User: The target is the biotin carboxyl carrier protein of acetyl-CoA carboxylase, from Pseudomonadota: MLEVTAPFVGIFYRAPRPGAPPYIEVGSQVVEDTTIGIIEVMKLMNAVRAEARGTVVEILVADGAVVEYGQALVRISRGAQRG
The starting binder is a nanobody: QVQLQESGGGLVQAGGSLRLSCAASGSTSSIALMGWYRQAPGKEREFVAAISRGGSPLYADSVKGRFTISRDNAKNTVYLQMNSLKPEDTAVYYCAVLLSGYFGELYWGQGTQVTVSS

Predicted structure:
Amino acid sequence: MLEVTAPFVGIFYRAPRPGAPPYIEVGSQVVEDTTIGIIEVMKLMNAVRAEARGTVVEILVADGAVVEYGQALVRISRGAQRG
Amino acid sequence: QVQLQESGGGLVQAGGSLRLSCAASGSTSSIALMGWYRQAPGKEREFVAAISRGGSPLYADSVKGRFTISRDNAKNTVYLQMNSLKPEDTAVYYCAVLLSGYFGELYWGQGTQVTVSS
Repeated sequence: MLEVTAPFVGIFYRAPRPGAPPYIEVGSQVVEDTTIGIIEVMKLMNAVRAEARGTVVEILVADGAVVEYGQALVRISRGAQRG
Repeated sequence: QVQLQESGGGLVQAGGSLRLSCAASGSTSSIALMGWYRQAPGKEREFVAAISRGGSPLYADSVKGRFTISRDNAKNTVYLQMNSLKPEDTAVYYCAVLLSGYFGELYWGQGTQVTVSS
């Protein structure tokens, strides 16, 4: 089980704008460059990448919640062992 | 609404220091981040520093090591300690707050002038 953590402080959004589909859901398959969400710091929008292959098993923060450096955002089960 | 009151700007010689303050009032419970931008004449506004309610700071590369951001949560006040000032730091410094639950919304202060003479 891997956690994708916040690389810096900001507001975490699951989608690129209000009303848009989320980048990922529980059950989504991800690869290293898959965007899992964005962190806004004072109007600067920063994509957060999964940085691992696997299946999203849990989303740990609410859309629009403040996150701190190092806070876990998403849990990924590494499914590569099964192929 | 959130109201922002900035102070601490002024004229200082290169190598000197200034401390900026910005107090937030009004509907402050939703403030996620407080911070500072600056704008020199004829240039685009640029990010300087931000800090969360939990105390996690972020700095622009141009000020890292010289500026320190801090906040007093009880007073809803953010501070910017600016050391080793350079003429390039001359700008209007804007206090800014980002509210939680508001996508893309940033509230600005009126700005305070910082002038660094050589």
Where is the site?

Model: It spans target strands and loops, including hydrophobic V9, Y13, P18 and M42 and acidic E40, D63 and E68. Numbering is sequential along each chain, not by antibody convention. All structures and outcomes here are computed, not measured.

User: The starting binder has no reliable pose, so its contacts are unknown. Which direction does binding move with G54->K + A96->T, in CDR2 and CDR3?

Model: Upward, by prediction, so this becomes the template for further mutations. K54 rests against target E68, and T96 grazes target M42. Charge attraction may help, but neither mutation is isolated.

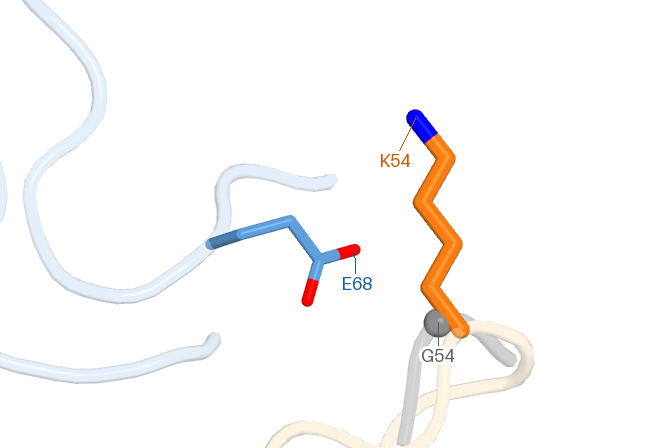
G54->K beside target E68, with the old side chain gray, the new orange and target residues blue. Only one of the repeated predictions is pictured each time, with dashes for its possible hydrogen bonds; a bond that most other predictions lack is treated as absent in the text.

User: CDR2's S52 hydrogen-bonds to target E68. Does S52->H weaken the interaction?

Model: Yes, predicted binding falls sharply. No reliable pose remains, perhaps because the ring cannot fit where the hydroxyl does.

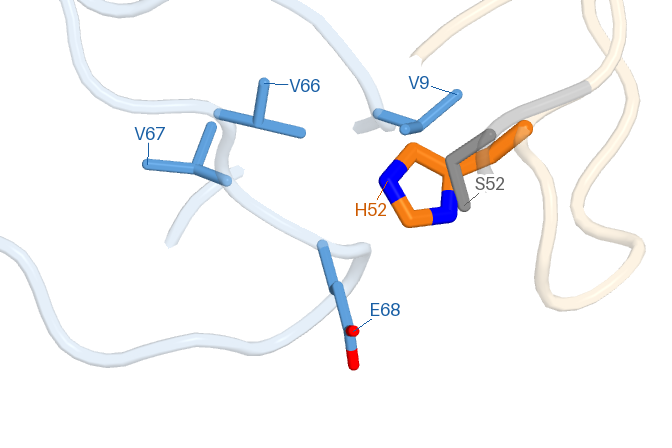
S52->H near target V9, V66 and E68.

User: Might S52->D, replacing that same hydrogen-bonding serine, make a weaker binder?

Model: Yes, far weaker in the prediction, again without a dependable pose. Aspartate probably repels target E68; both variants suggest a need for something small and neutral.

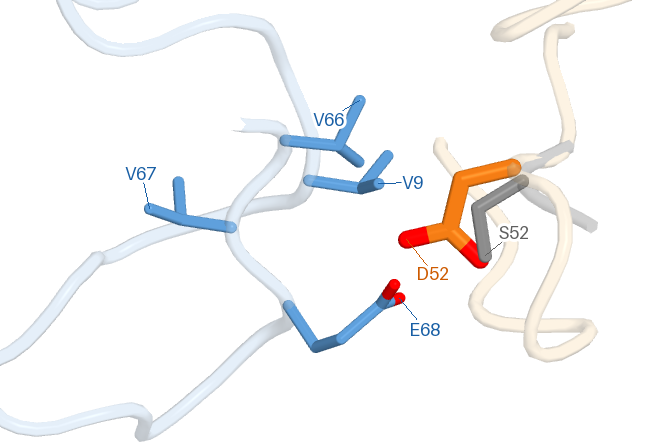
S52->D laid onto the template's pose, near target V9 and E68.

User: K54 contacts target E68, while CDR3's F103 lies against target Y13, R17, P18 and M45, with a backbone hydrogen bond to Y13. In which direction does K54->G + F103->G push binding?

Model: Downward, as modelled. G54 only brushes target E68, and G103 target K43. Lost packing is the likely cause, though this variant cannot apportion it.

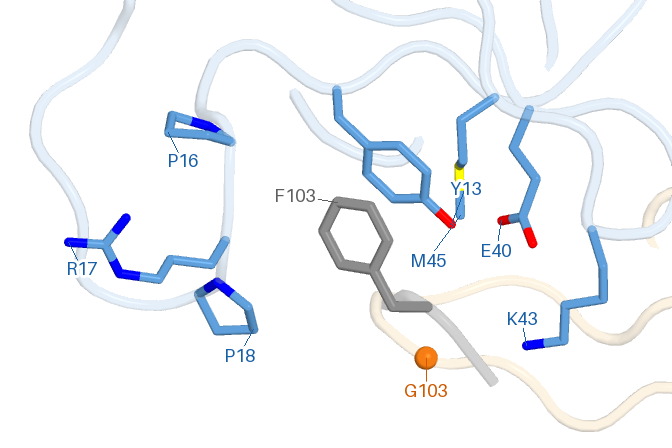
F103->G near target Y13, R17, P18 and M45.

User: CDR2's A50 touches target M42; CDR3's Y102 touches target Y13 and P18 and hydrogen-bonds to D63. Would you keep A50->P + Y102->F or drop it?

Model: Drop it; predicted binding suffers badly. No convincing pose emerges. Proline may distort the binder's strand, and phenylalanine lacks the bonding hydroxyl.

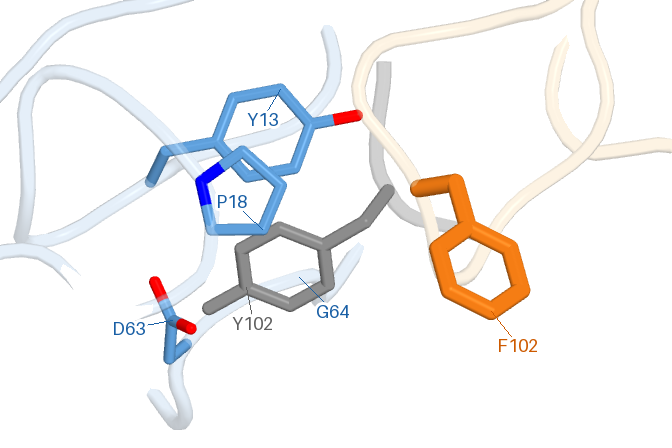
Y102->F near target Y13, P18 and D63.

User: F103 covers the patch around target Y13, and CDR3's L106 meets target M42 and K43. Which direction does binding move with F103->Y + L106->I?

Model: Downward, in the prediction. I106 keeps the same partners, while Y103 hydrogen-bonds to target A15's backbone but leaves M45. Binder Y102 loses its bond to target D63, suggesting an unfavorable loop shift.

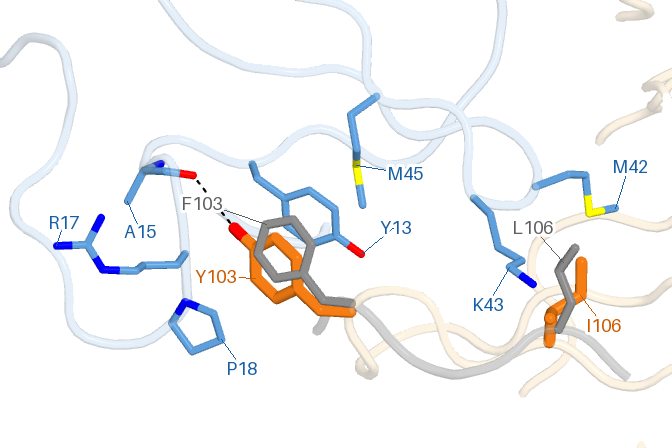
F103->Y + L106->I near target Y13, A15, M42 and K43.

User: CDR1's G35 grazes target M42. Does G35->D weaken the interaction?

Model: Yes, the computed interaction is much weaker, with no trustworthy pose. There is probably little room for a carboxylate beside that methionine.

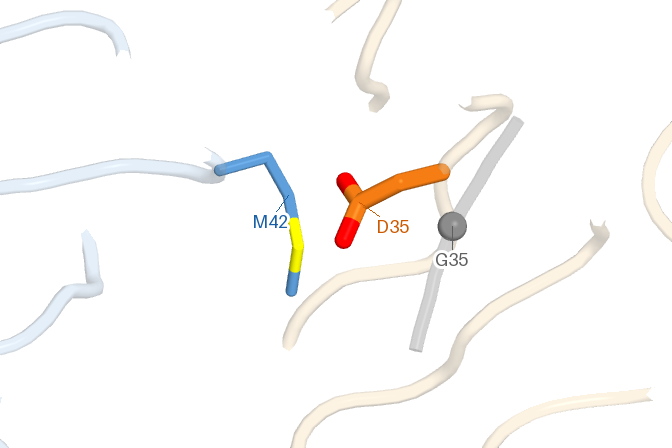
G35->D beside target M42.

User: CDR1's L33 nestles against target V9, V41 and M42. Could L33->R make a weaker binder?

Model: Yes, a far weaker one is predicted. The pose becomes uncertain, plausibly because a long, charged side chain suits this hydrophobic patch poorly.

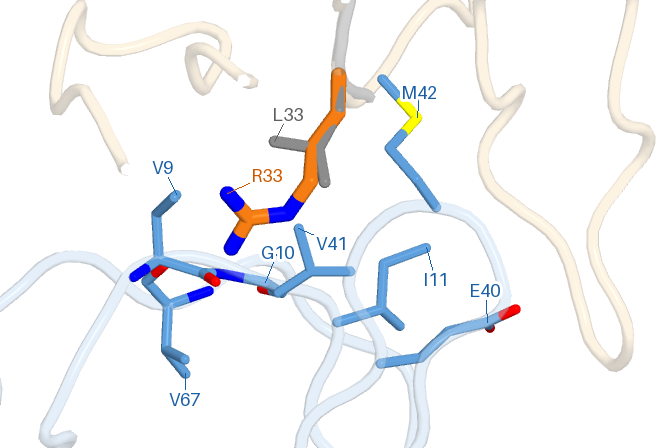
L33->R laid onto the template's pose, near target V9, V41 and M42.

User: CDR2's S56 touches target V9. In which direction does S56->R push binding?

Model: Downward, by prediction. R56 contacts target E68 and hydrogen-bonds to Y69's backbone, but leaves V9, and binder Y102 loses its bond to target D63. Those losses may outweigh the gains.

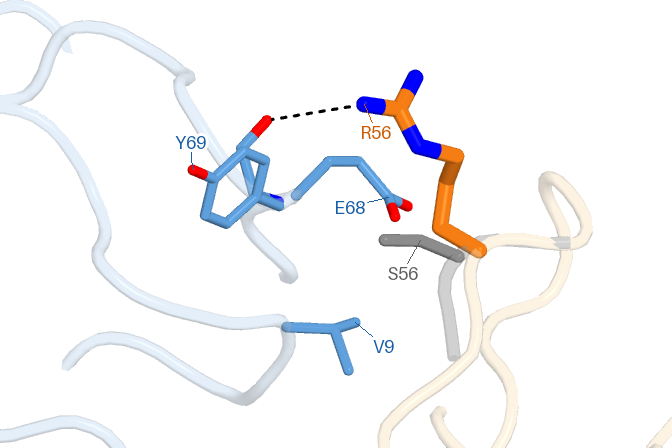
S56->R near target V9, E68 and Y69.

User: F103->G alone removes the ring lying on target Y13, R17, P18 and M45. Keep it or drop it?

Model: Drop it; modelled binding suffers. G103 merely skims target K43. Binder S56 gains a hydrogen bond to target E68, apparently too little to replace the ring.

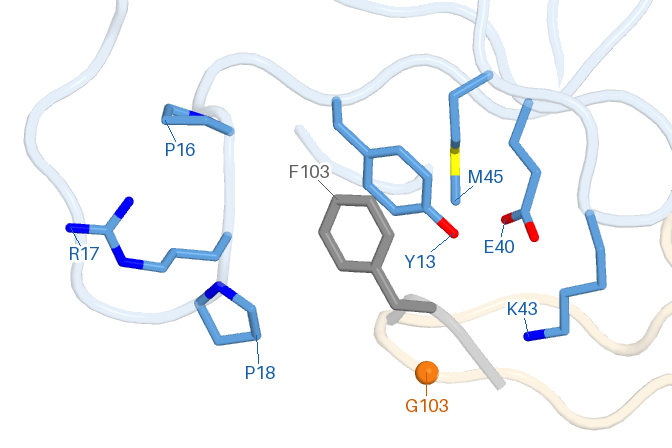
F103->G near target Y13, P18, K43 and M45.

User: Y102 hydrogen-bonds to target D63. Which direction does binding move with Y102->F alone?

Model: Downward, as computed. F102 contacts target Y13, R17, P18 and D63, and binder S56 bonds to target E68, but the D63 bond is gone, so the hydroxyl probably matters. The pose survives, implicating A50->P in the earlier collapse.

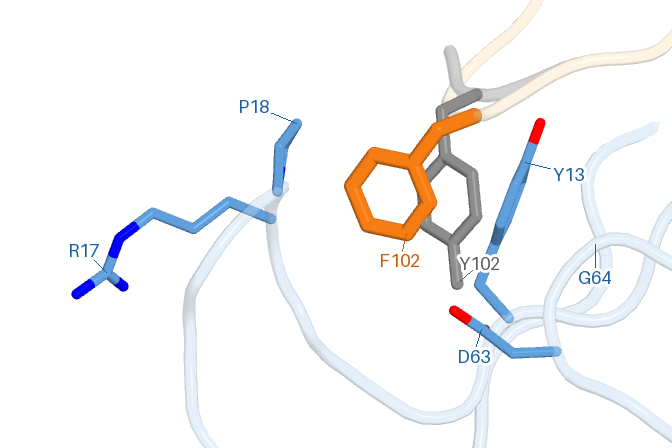
Y102->F near target Y13, R17, P18 and D63.

User: L106 leans on target M42 and K43. Does L106->Q weaken the interaction?

Model: Yes, it is predicted to. Q106 keeps both partners, and target M42 gains binder T96 while losing binder F47. Hydrogen bonds from Y102 to target D63 and G104 to target K43 disappear, so the polar replacement may unsettle CDR3.

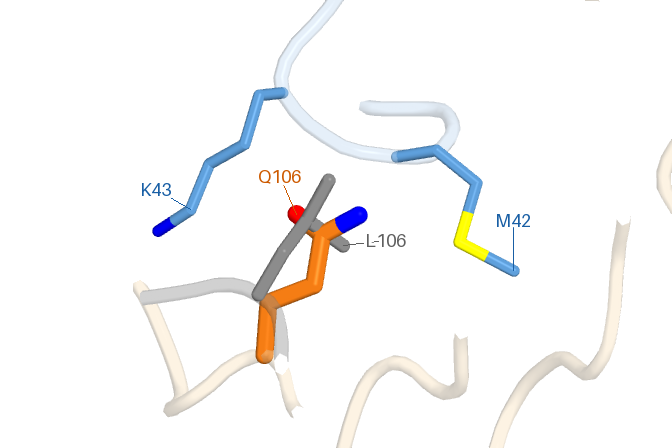
L106->Q beside target M42 and K43.

User: CDR3's L98 contacts target I11, E40 and M42. Can you tell me if L98->R makes a weaker binder?

Model: Not weaker; predicted stronger, in fact, and it becomes the template. R98 still touches target I11, hydrogen-bonds to Y13 and forms a salt bridge with E40. Pairing that acid probably explains the gain. Elsewhere, S56 bonds to target E68 and Y102 reaches target G64, while binder A32, L33 and G101 each lose a contact.

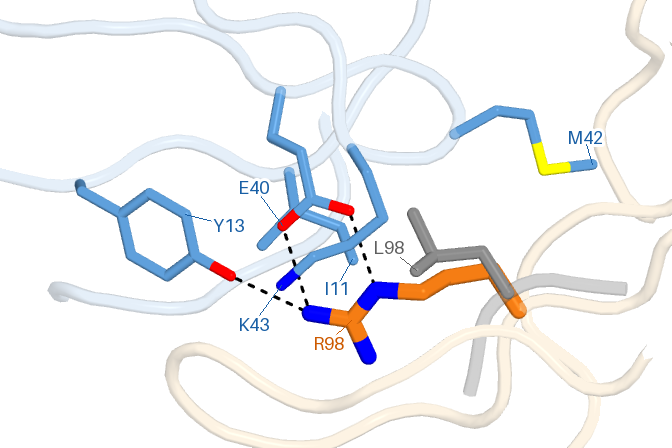
L98->R near target I11, Y13 and E40.

User: L33 now rests on target M42. In which direction does L33->V push binding?

Model: Downward, in the model. V33 still touches that methionine, so the contacts don't explain the decline.

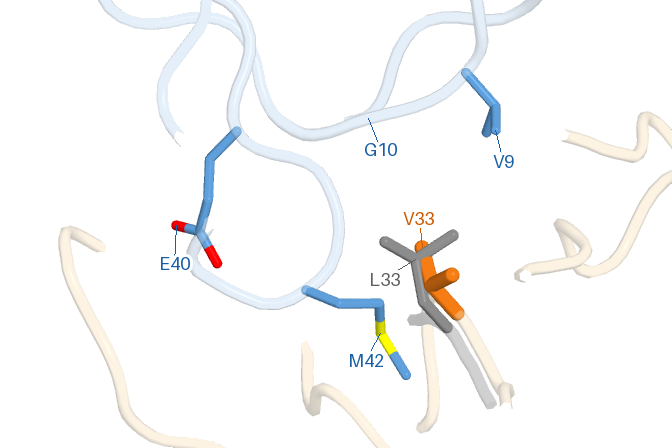
L33->V near target V9 and M42.

User: G35 skims target M42, and the backbone of CDR3's G104 hydrogen-bonds to target K43. Would you keep G35->A + G104->S?

Model: Drop it; predicted binding suffers greatly. S104 retains the bond. Target M42 now meets binder A35, Y37 and T96 and leaves F47 and A50, suggesting that the added methyl displaces it.

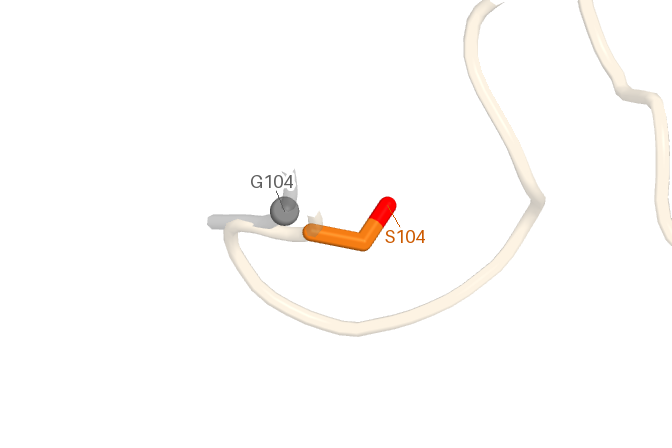
G104->S, with no target residue close enough to draw.

User: CDR2's P57 has no lasting target contact. Which direction does binding move with P57->W?

Model: Upward, by prediction, making this the template. W57 only brushes target F8 and V9, but neighboring S56 gains packing with target E68 and a hydrogen bond to Y69's backbone. The benefit may be indirect, through a reshaped loop.

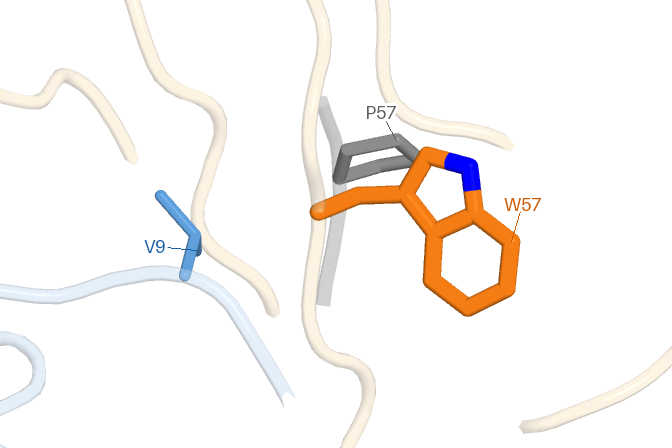
P57->W beside target V9.

User: Here L33 contacts target V9 and M42, and F103 spans target Y13, P16, R17, P18 and M45. Does L33->I + F103->N weaken the interaction?

Model: Yes, the modelled interaction weakens. I33 meets target G10, I11 and M42, N103 makes no consistent contact, and Y102 loses its bond to target D63. Losing the ring plausibly hurts again, though isoleucine may contribute.

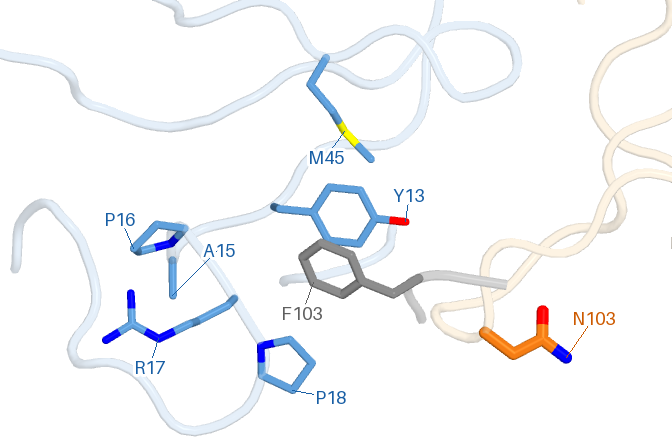
F103->N near target Y13, P16, R17, P18 and M45.

User: G104 bonds to target K43 through its backbone. Might G104->D make a weaker binder?

Model: Not weaker, just about equivalent in the prediction, so the template stays. D104 keeps the bond, which needs no particular side chain. That tolerance points toward G35->A as the problem in the earlier pair, without proving it.

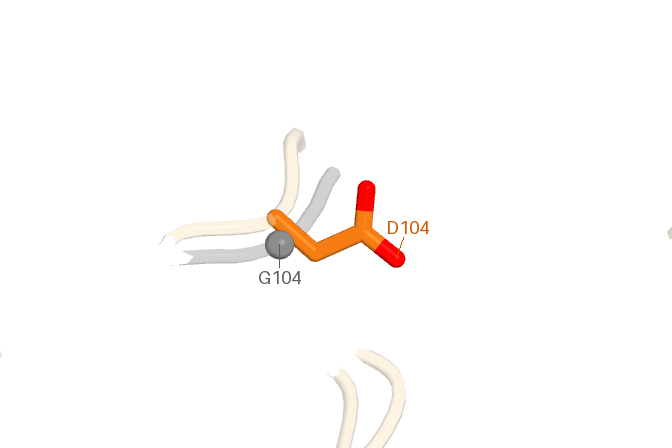
G104->D, with no target residue near enough to show.

User: CDR1's A32 lightly touches target V66. In which direction does A32->G push binding?

Model: Downward, as computed. That light touch persists and R98 gains packing with target E40, but Y102 loses its bond to target D63 and contact with G64, and F103 leaves target P16. A more flexible CDR1 may support CDR3 less well.

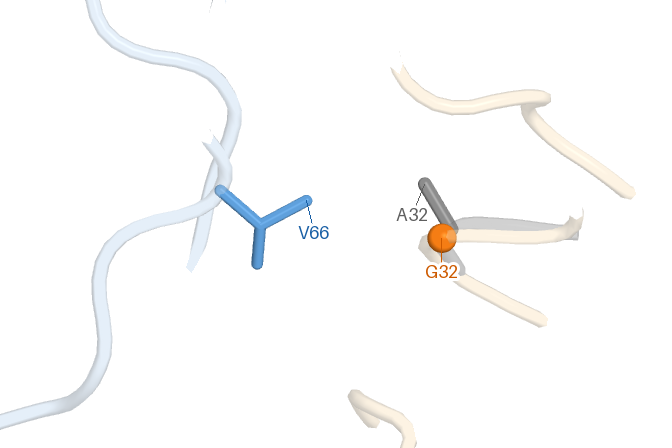
A32->G beside target V66.

User: Which design is best overall?

Model: The template carrying G54->K + P57->W + A96->T + L98->R, which has a confidently modelled interface and far better predicted binding than the start: QVQLQESGGGLVQAGGSLRLSCAASGSTSSIALMGWYRQAPGKEREFVAAISRKGSWLYADSVKGRFTISRDNAKNTVYLQMNSLKPEDTAVYYCTVRLSGYFGELYWGQGTQVTVSS

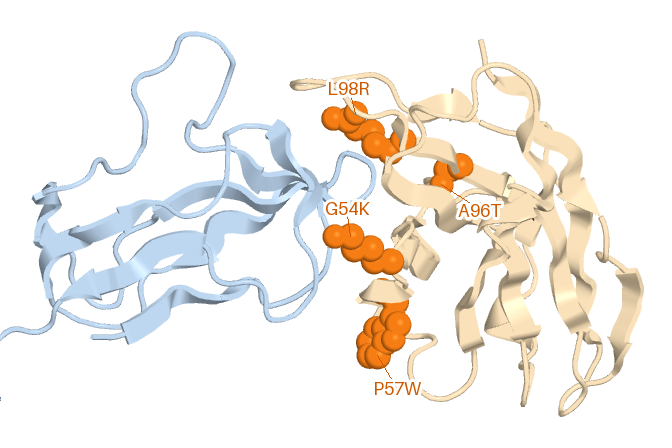
The final complex, with the target pale blue, the binder pale orange and side chains differing from the start as orange spheres.

User: What does this target want from a binder?

Model: The predictions favor a hydrophobic cradle for target M42, built from binder L33, F47, A50 and L106, with Y37 bonding to its backbone and G35 apparently leaving room. Nearby, binder L58 covers target F8 and V41.

They also favor partners for the target's acids: arginine at binder position 98 for E40, tyrosine at 102 for D63, and serines at 52 and 56, alongside K54, for E68. Phenylalanine at 103 suits the patch around target Y13 and P18, tryptophan at 57 seems to help indirectly, and position 104 tolerates aspartate.

They disfavor bulk or negative charge at 52, side chains at 35, replacing leucine at 33 or 106, arginine at 56, glycine at 32, probably proline at 50, and removing the Y102 hydroxyl or F103 ring.